How can a small protein grip a surface that is partly oily and partly polar? The target, a FAS1-like dehydratase domain-containing protein from Pseudomonadota, presents hydrophobic side chains on its helices beside a strand whose backbone offers hydrogen bonds.

Target sequence: MIDKTLIGKVIADFRTTAAASQLRFFAKATGETNPVYTDEAAARDAGHPGLPLPPTFLFSLELVQPPSAWRDELGIKVERILHGEQSFDYHRMAYAGDTLHLQTRITDIYEKKGGALDFVVRETRVTNQDGEHVADLRSVLVQRNG

Starting binder: DDDDDDDEEEELYEAWKKFMKPLNKKYKKLLKKGMNHFKLSSKFSSLLNDFLKKIGDPDLFDLFQGFFD

Predicted starting complex, target first:
Amino acid sequence: MIDKTLIGKVIADFRTTAAASQLRFFAKATGETNPVYTDEAAARDAGHPGLPLPPTFLFSLELVQPPSAWRDELGIKVERILHGEQSFDYHRMAYAGDTLHLQTRITDIYEKKGGALDFVVRETRVTNQDGEHVADLRSVLVQRNG
Amino acid sequence: DDDDDDDEEEELYEAWKKFMKPLNKKYKKLLKKGMNHFKLSSKFSSLLNDFLKKIGDPDLFDLFQGFFD
């Protein structure tokens, strides 16, 4: 049973500036052929102030965060945990050159199967340099308690 | 011997691409429909879990971070 008093705990908090070079790499790696995502002139012709960030890029920014000790504080065993669900909510486009703030918080802890499965919900709120809400990235981790 | 690092890096890059390509394709499809929320299927969670196991190794995690430098 994971300690439910940890609901609301901030477990990651960082800022990063999205670089055009990172976006071009990402487009190549994901097989993106639409020049809106790689060519600033094409992006501006489409009505964007710069290269737009696909939501999948925001997820990659979350994945490159250094590991934190929060799993150990919760008594979570890495070998017993699986990623169970992932979802995205988008509110506002972000662009190359934006400074993004990613803050991850535990938003729920619950169990199922009589305590055989523990669930930890993490939610990352993404805001831009103006404090505007860009996206929410939500993941559910599942721990088997044997 | 200098090929060992290249092989490991290429395996990590391919593992990352394996889940990111279909994810990006789904995102673009939903965005074109005007949807601002999407939830990934259990198949994507399986691919993501395979990738997360790889970057549980600190050396592979450092290589992954390097893709974005």

The starting binder has three helices and a short strand, and every change below is made to the binder. Structures and outcomes are computed, not measured: each verdict reflects how a structure prediction model scores that variant's interface.

## Trial 1

Q: What does L to I at position 40 do?

A: Predicted binding is essentially unchanged, so the starting binder remains the working design. Just past the binder's strand, isoleucine keeps the backbone hydrogen bond and packing with target Q86 but loses touch with F88. That contact seems dispensable.

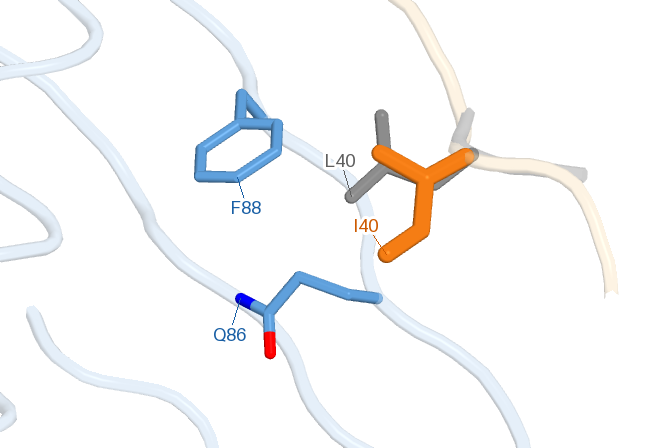
L to I at position 40 near Q86 and F88, with the old side chain gray, the new one orange and target residues blue. Dashes in these pictures mark polar contacts in a single prediction; only those that persist from model to model count as bonds in the text.

## Trial 2

Q: What about S to L at position 45, in the second helix?

A: The variant is superior by the score and becomes the working design. Serine only grazes target H83 and G84, whereas leucine rests against both and E85, probably burying more of the strand's surface. Binder W16 also shifts toward target S60 and L63.

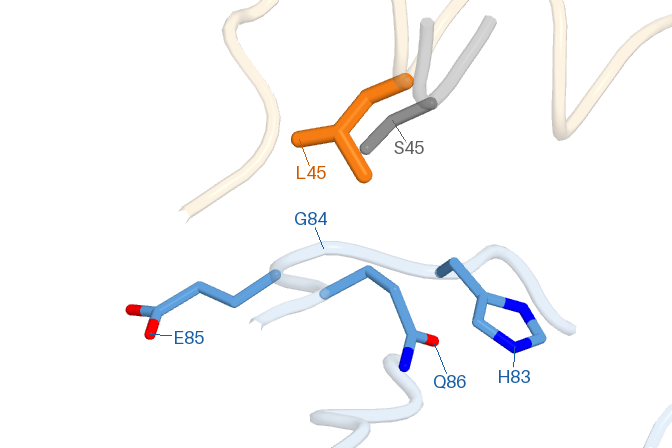
S to L at position 45, with target H83, G84, E85 and Q86.

## Trial 3

Q: How does N to E at position 24, in the first helix, fare?

A: It comes out level in the prediction and is not kept. Glutamate preserves the contact with target T30 and the hydrogen bond to T56, and also reaches P54 and the T56 backbone, without evident benefit.

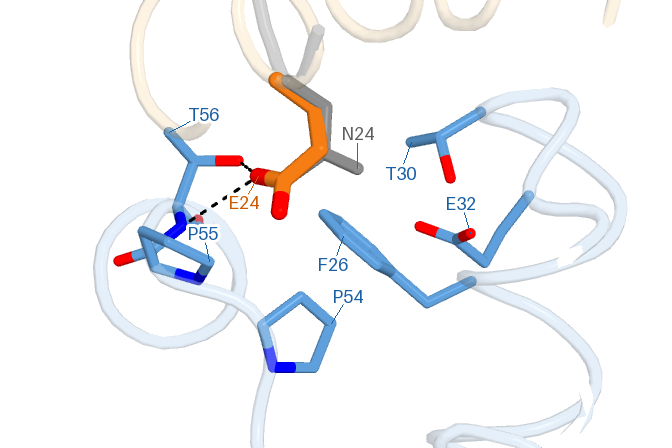
N to E at position 24, with target T30, P54, T56 and neighbors.

## Trial 4

Q: What follows from L to A at position 31 with F to Y at position 38?

A: Predicted binding holds steady, and the working design stands. Alanine gives up the first helix's contacts at this position with target P55 and Y90. On the binder's strand, tyrosine keeps phenylalanine's packing and backbone pairing with target F88.

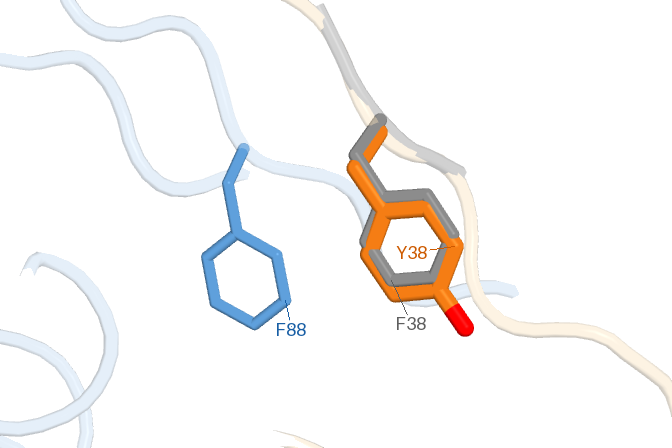
F to Y at position 38, with target F88.

## Trial 5

Q: And F to M at position 38 alone?

A: The score is about the same, so it is set aside. Methionine also lies against target F88 and keeps the backbone hydrogen bond, suggesting that a ring is unnecessary.

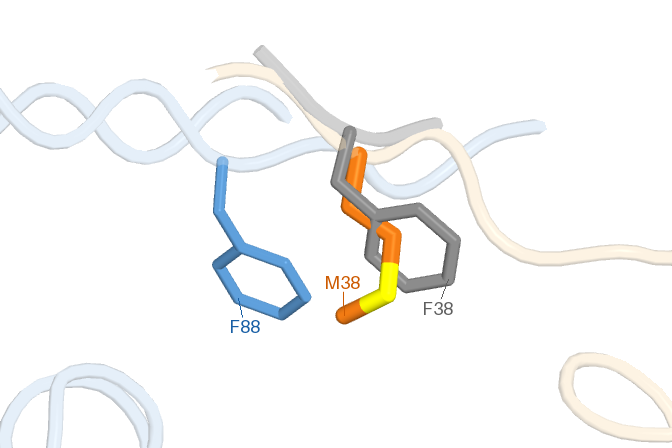
F to M at position 38, with target F88.

## Trial 6

Q: What if N to E at position 24, M to I at position 35 and F to M at position 38 come together?

A: The combination comes out ahead in the prediction, and all three enter the working design. Binder E24 adds target F26, P54, P55 and the T56 backbone to asparagine's contacts, while binder Y27 gains a hydrogen bond to the target F88 backbone. M38 keeps its predecessor's contacts, and loop position 35 has no lasting contact before or after. E24 and M38 were each neutral alone and I35 is untested alone, so none can take the credit.

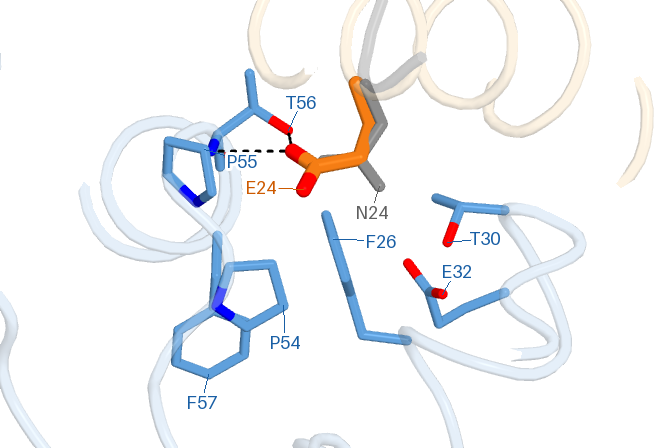
N to E at position 24, with target F26, T30, P54, P55, T56 and neighbors.

## Trial 7

Q: Does K to R at position 21 matter?

A: Predicted binding barely moves, and lysine stays. Both long, positively charged side chains reach from the first helix to lie on target T30.

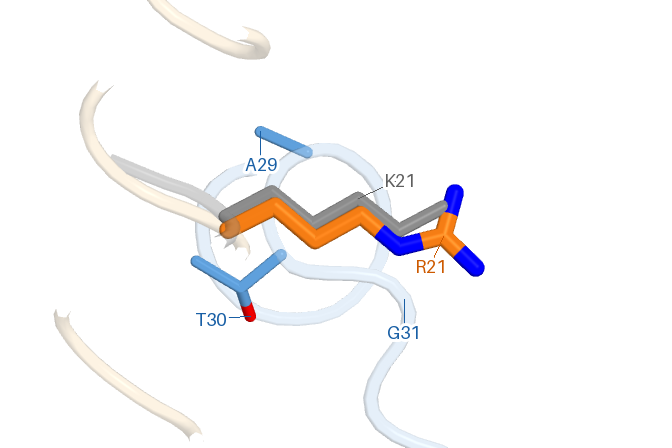
K to R at position 21, with target A29, T30 and G31.

## Trial 8

Q: What happens with L to N at position 40?

A: The variant is far inferior by the score and is dropped. Asparagine loses leucine's hold on target Q86 and F88, the binder shifts, and binder Y27 and H37 lose their hydrogen bonds to the target F88 backbone. Since isoleucine was tolerated, a hydrophobic side chain here probably steadies the strand pairing.

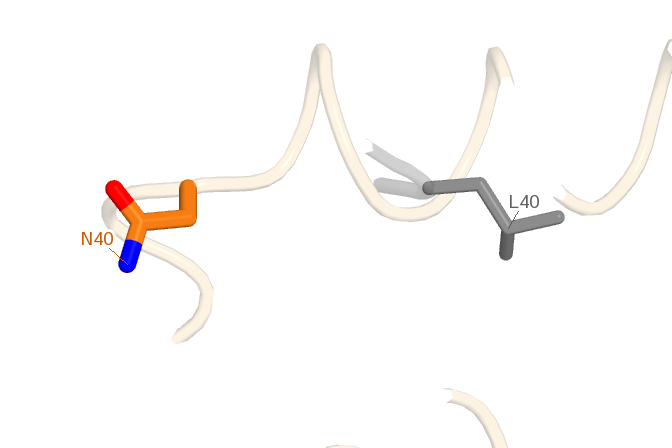
L to N at position 40, with the old binder laid onto the new pose and no target residue near enough to draw.

## Trial 9

Q: How do Y to S at position 13, K to M at position 17 and Y to E at position 27 fare together?

A: Predicted binding is greatly reduced, and none is kept. The model cannot place the binder reliably. In the working design's first helix, Y13 covers target F25 and A29, K17 brushes A29, and Y27 lies against P55, T56 and F88. Replacing both rings with polar groups may remove too much hydrophobic cover, though no change is isolated.

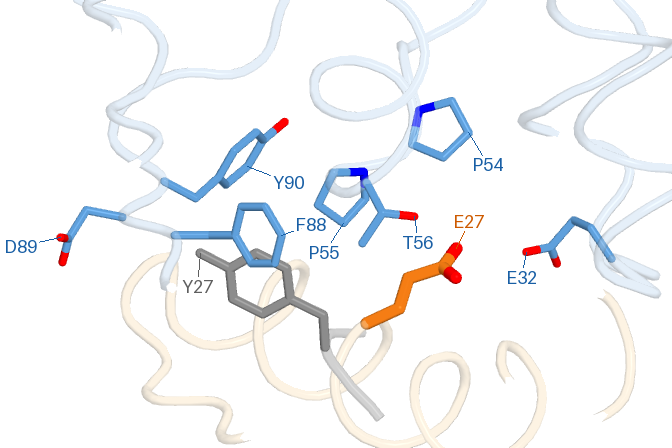
Y to E at position 27, laid onto the earlier pose, with target P55, T56, F88, Y90 and neighbors.

## Trial 10

Q: What does M to L at position 38 do?

A: The prediction is a tie, and methionine remains. Leucine makes the same packing and backbone bond with target F88, so this position appears to accept varied hydrophobic shapes.

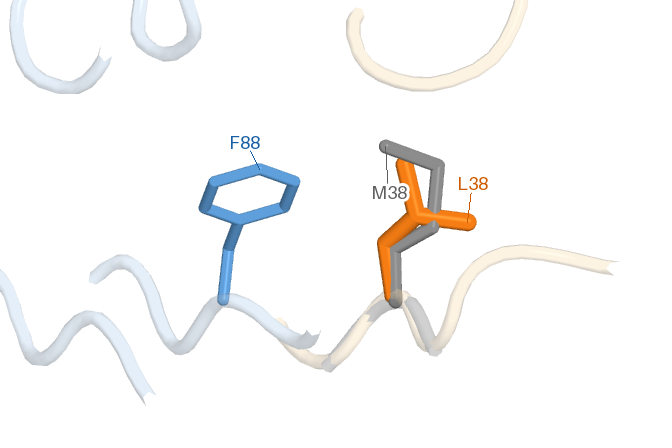
M to L at position 38, with target F88.

## Trial 11

Q: What about W to F at position 16, in the first helix?

A: Predicted binding is improved, and F16 joins the working design. Both rings touch target F25, F26 and A29, while nearby binder M20 moves from target T56 to T30. The smaller ring may fit more comfortably, but the contacts do not explain the gain.

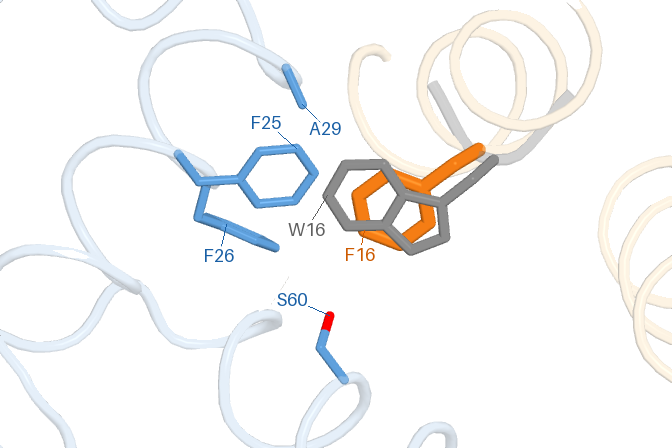
W to F at position 16, with target F25, F26, A29 and S60.

## Trial 12

Q: How does E to D at position 24 compare?

A: It is about even by the score, so glutamate stays. The shorter aspartate loses target F26, P54, P55 and the T56 backbone bond, and sits near the like-charged E32. It retains T30 and a hydrogen bond to T56, which may suffice.

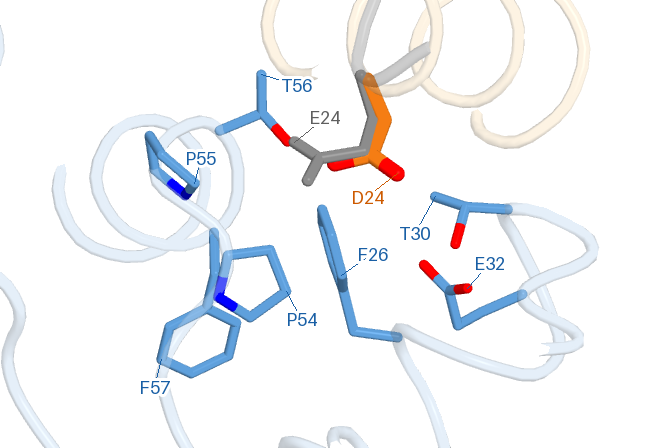
E to D at position 24, with target T30, E32, T56 and neighbors.

## Trial 13

Q: What comes of Y to N at position 27, H to M at position 37 and L to F at position 45?

A: The variant falls far behind in the prediction and is discarded. No dependable binding arrangement emerges. All three original residues meet the target's strand: Y27 bonds to the F88 and Y90 backbone, H37 bonds to F88 and D89, and L45 covers H83 through E85. Lost hydrogen bonds, lost packing or crowding could each contribute.

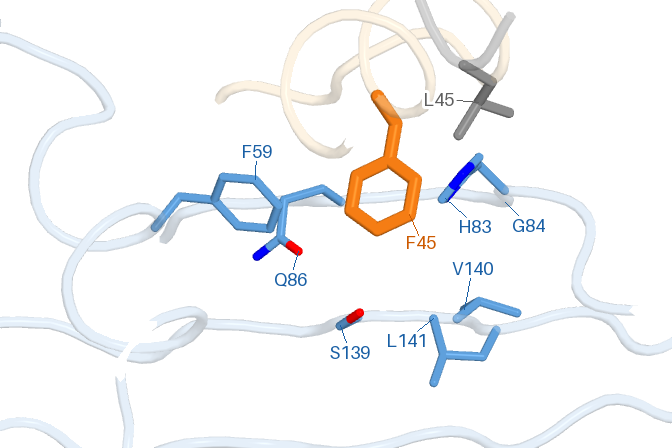
L to F at position 45, with target F59, H83, G84, Q86 and neighbors.

## Trial 14

Q: And F to W at position 16, L to Y at position 45 and L to I at position 48?

A: Predicted binding is sharply reduced, leaving the working design as it is. The binder's placement becomes uncertain. Tryptophan was workable at position 16 earlier, so suspicion falls on the second helix, where L45 lies on target H83 through E85 and L48 on F59, H83 and Q86. A bulky ring or altered branching may fit poorly there.

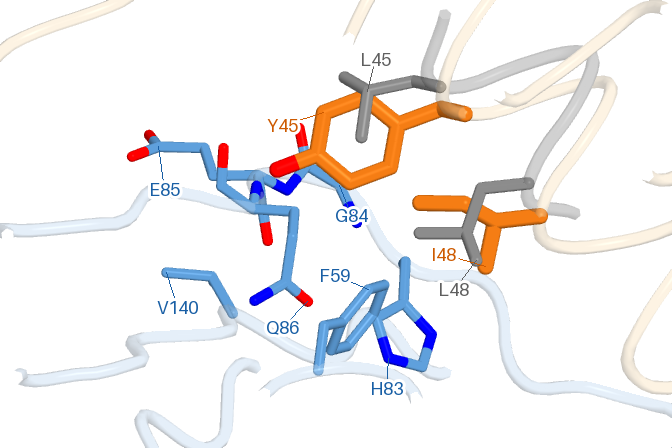
L to Y at position 45 and L to I at position 48, laid onto the earlier pose, with target F59, H83, G84, Q86 and neighbors.

## Trial 15

Q: What is the effect of Y to F at position 27?

A: Predicted binding is much the same, and tyrosine is retained. Phenylalanine still meets target P55, T56, F88 and Y90 but lacks the hydroxyl that bonds to their strand's backbone. Those hydrogen bonds appear optional.

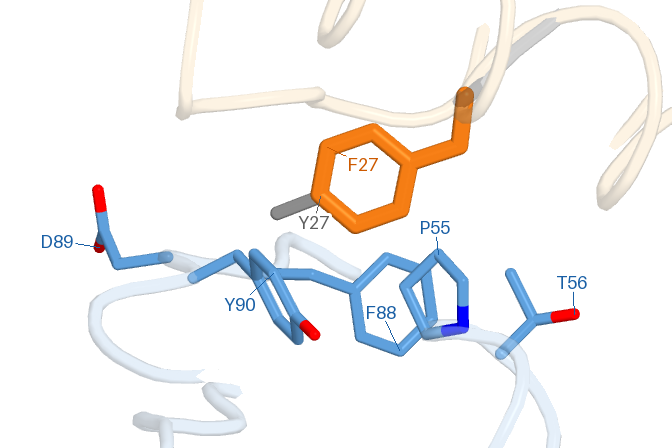
Y to F at position 27, with target P55, T56, F88, D89 and Y90.

## Trial 16

Q: How does F to E at position 16 fare?

A: It is markedly inferior by the score and is not adopted. The model finds no trustworthy complex. Phenylalanine covers target F25, F26 and A29, an oily patch where a carboxylate would likely shed water without gaining a polar partner.

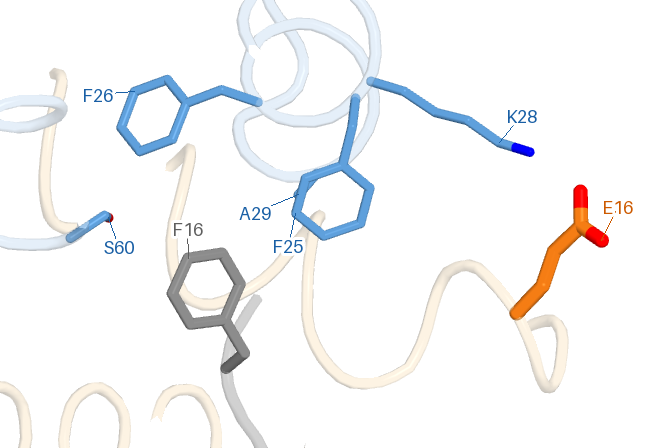
F to E at position 16, laid onto the earlier pose, with target F25, F26, A29 and neighbors.

## Trial 17

Q: What about L to A at position 52, F to W at position 67 and F to Y at position 68?

A: The trio comes out far behind in the prediction and is left out, with no convincing placement. In the working design, L52 of the second helix touches target H83. In the third helix, F67 touches target F25, and F68 nestles among Q22, F25, F57, S60 and V64. Trimming the leucine or enlarging either ring might be responsible.

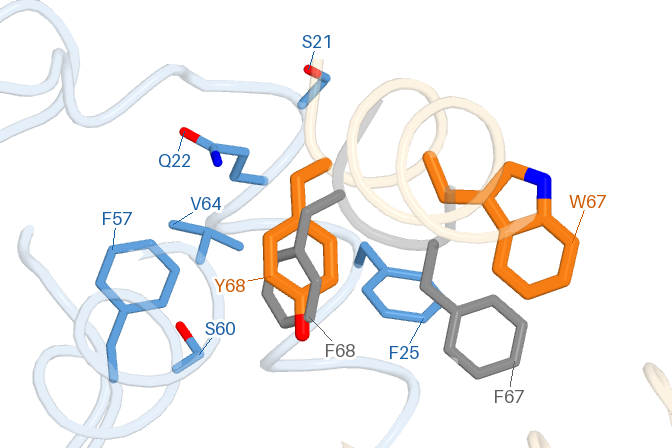
F to W at position 67 and F to Y at position 68, with target Q22, F25, F57, S60, V64 and S21.

## Trial 18

Q: What do M to F at position 20 and G to S at position 56 do?

A: The pair is superior by the score, and both pass into the working design. From the first helix, methionine touches target F26 and T30, whereas phenylalanine settles among F26, T56, F59, S60 and L63. In the second helix, serine just brushes target V78, where glycine had no stable contact. Filling the hydrophobic hollow is a plausible cause, but neither change is tested alone.

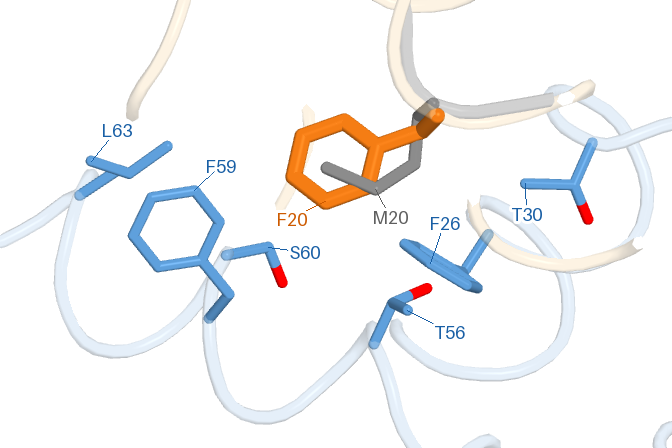
M to F at position 20, with target F26, T30, T56, F59, S60 and L63.

## Trial 19

Q: What does Y to M at position 27 do?

A: Predicted binding is about unchanged, so tyrosine stays. Methionine keeps target P55 and T56 while losing the packing and hydrogen bonds with F88 and Y90. Nonpolar cover of P55 and T56 may be enough.

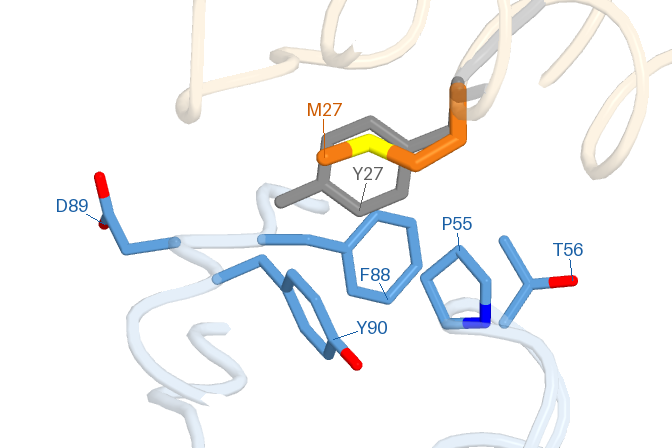
Y to M at position 27, with target P55, T56, F88, D89 and Y90.

## The resulting design

The best design comes from trial 18. It carries F16, F20, E24, I35, M38, L45 and S56, is modelled with a confident interface, and comes out far ahead of the start in the prediction.

Final binder: DDDDDDDEEEELYEAFKKFFKPLEKKYKKLLKKGINHMKLSSKFLSLLNDFLKKISDPDLFDLFQGFFD

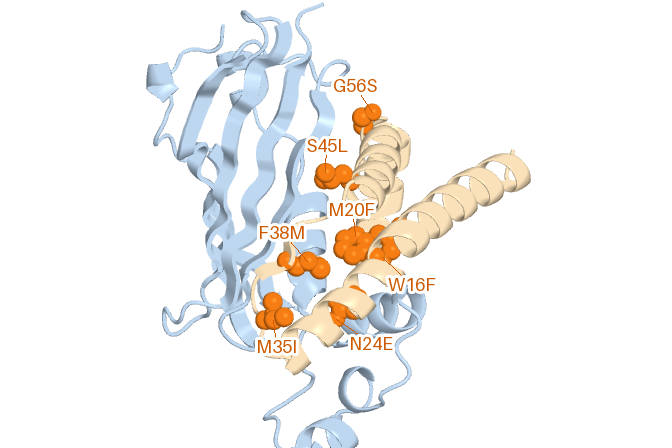
The whole final complex, with the target pale blue, the binder pale orange and side chains that differ from the start as orange spheres.

## What this target asks of a binder

The predictions favor hydrophobic cover over the target's helices. Phenylalanine suits binder position 16, against target F25, F26 and A29, better than tryptophan does. The best design also places F20 toward target F59 and L63, and keeps binder Y13, F61, F64, F67 and F68 on this face, though their individual contributions are untested.

Along the target's strand, the predictions favor backbone pairing from binder positions 36, 38 and 40, with leucine or isoleucine at 40 and leucine at 45 over target H83 through E85. There is latitude at position 38 (F, Y, M or L), position 27 (Y, F or M) and position 24, where N, E and D all hydrogen-bond to target T56.

The clearest things to avoid, by these predictions, are glutamate at position 16 and asparagine at 40. Rings at 45, polar replacements at 27 and larger rings at 67 and 68 deserve caution, but each fared badly only alongside other changes.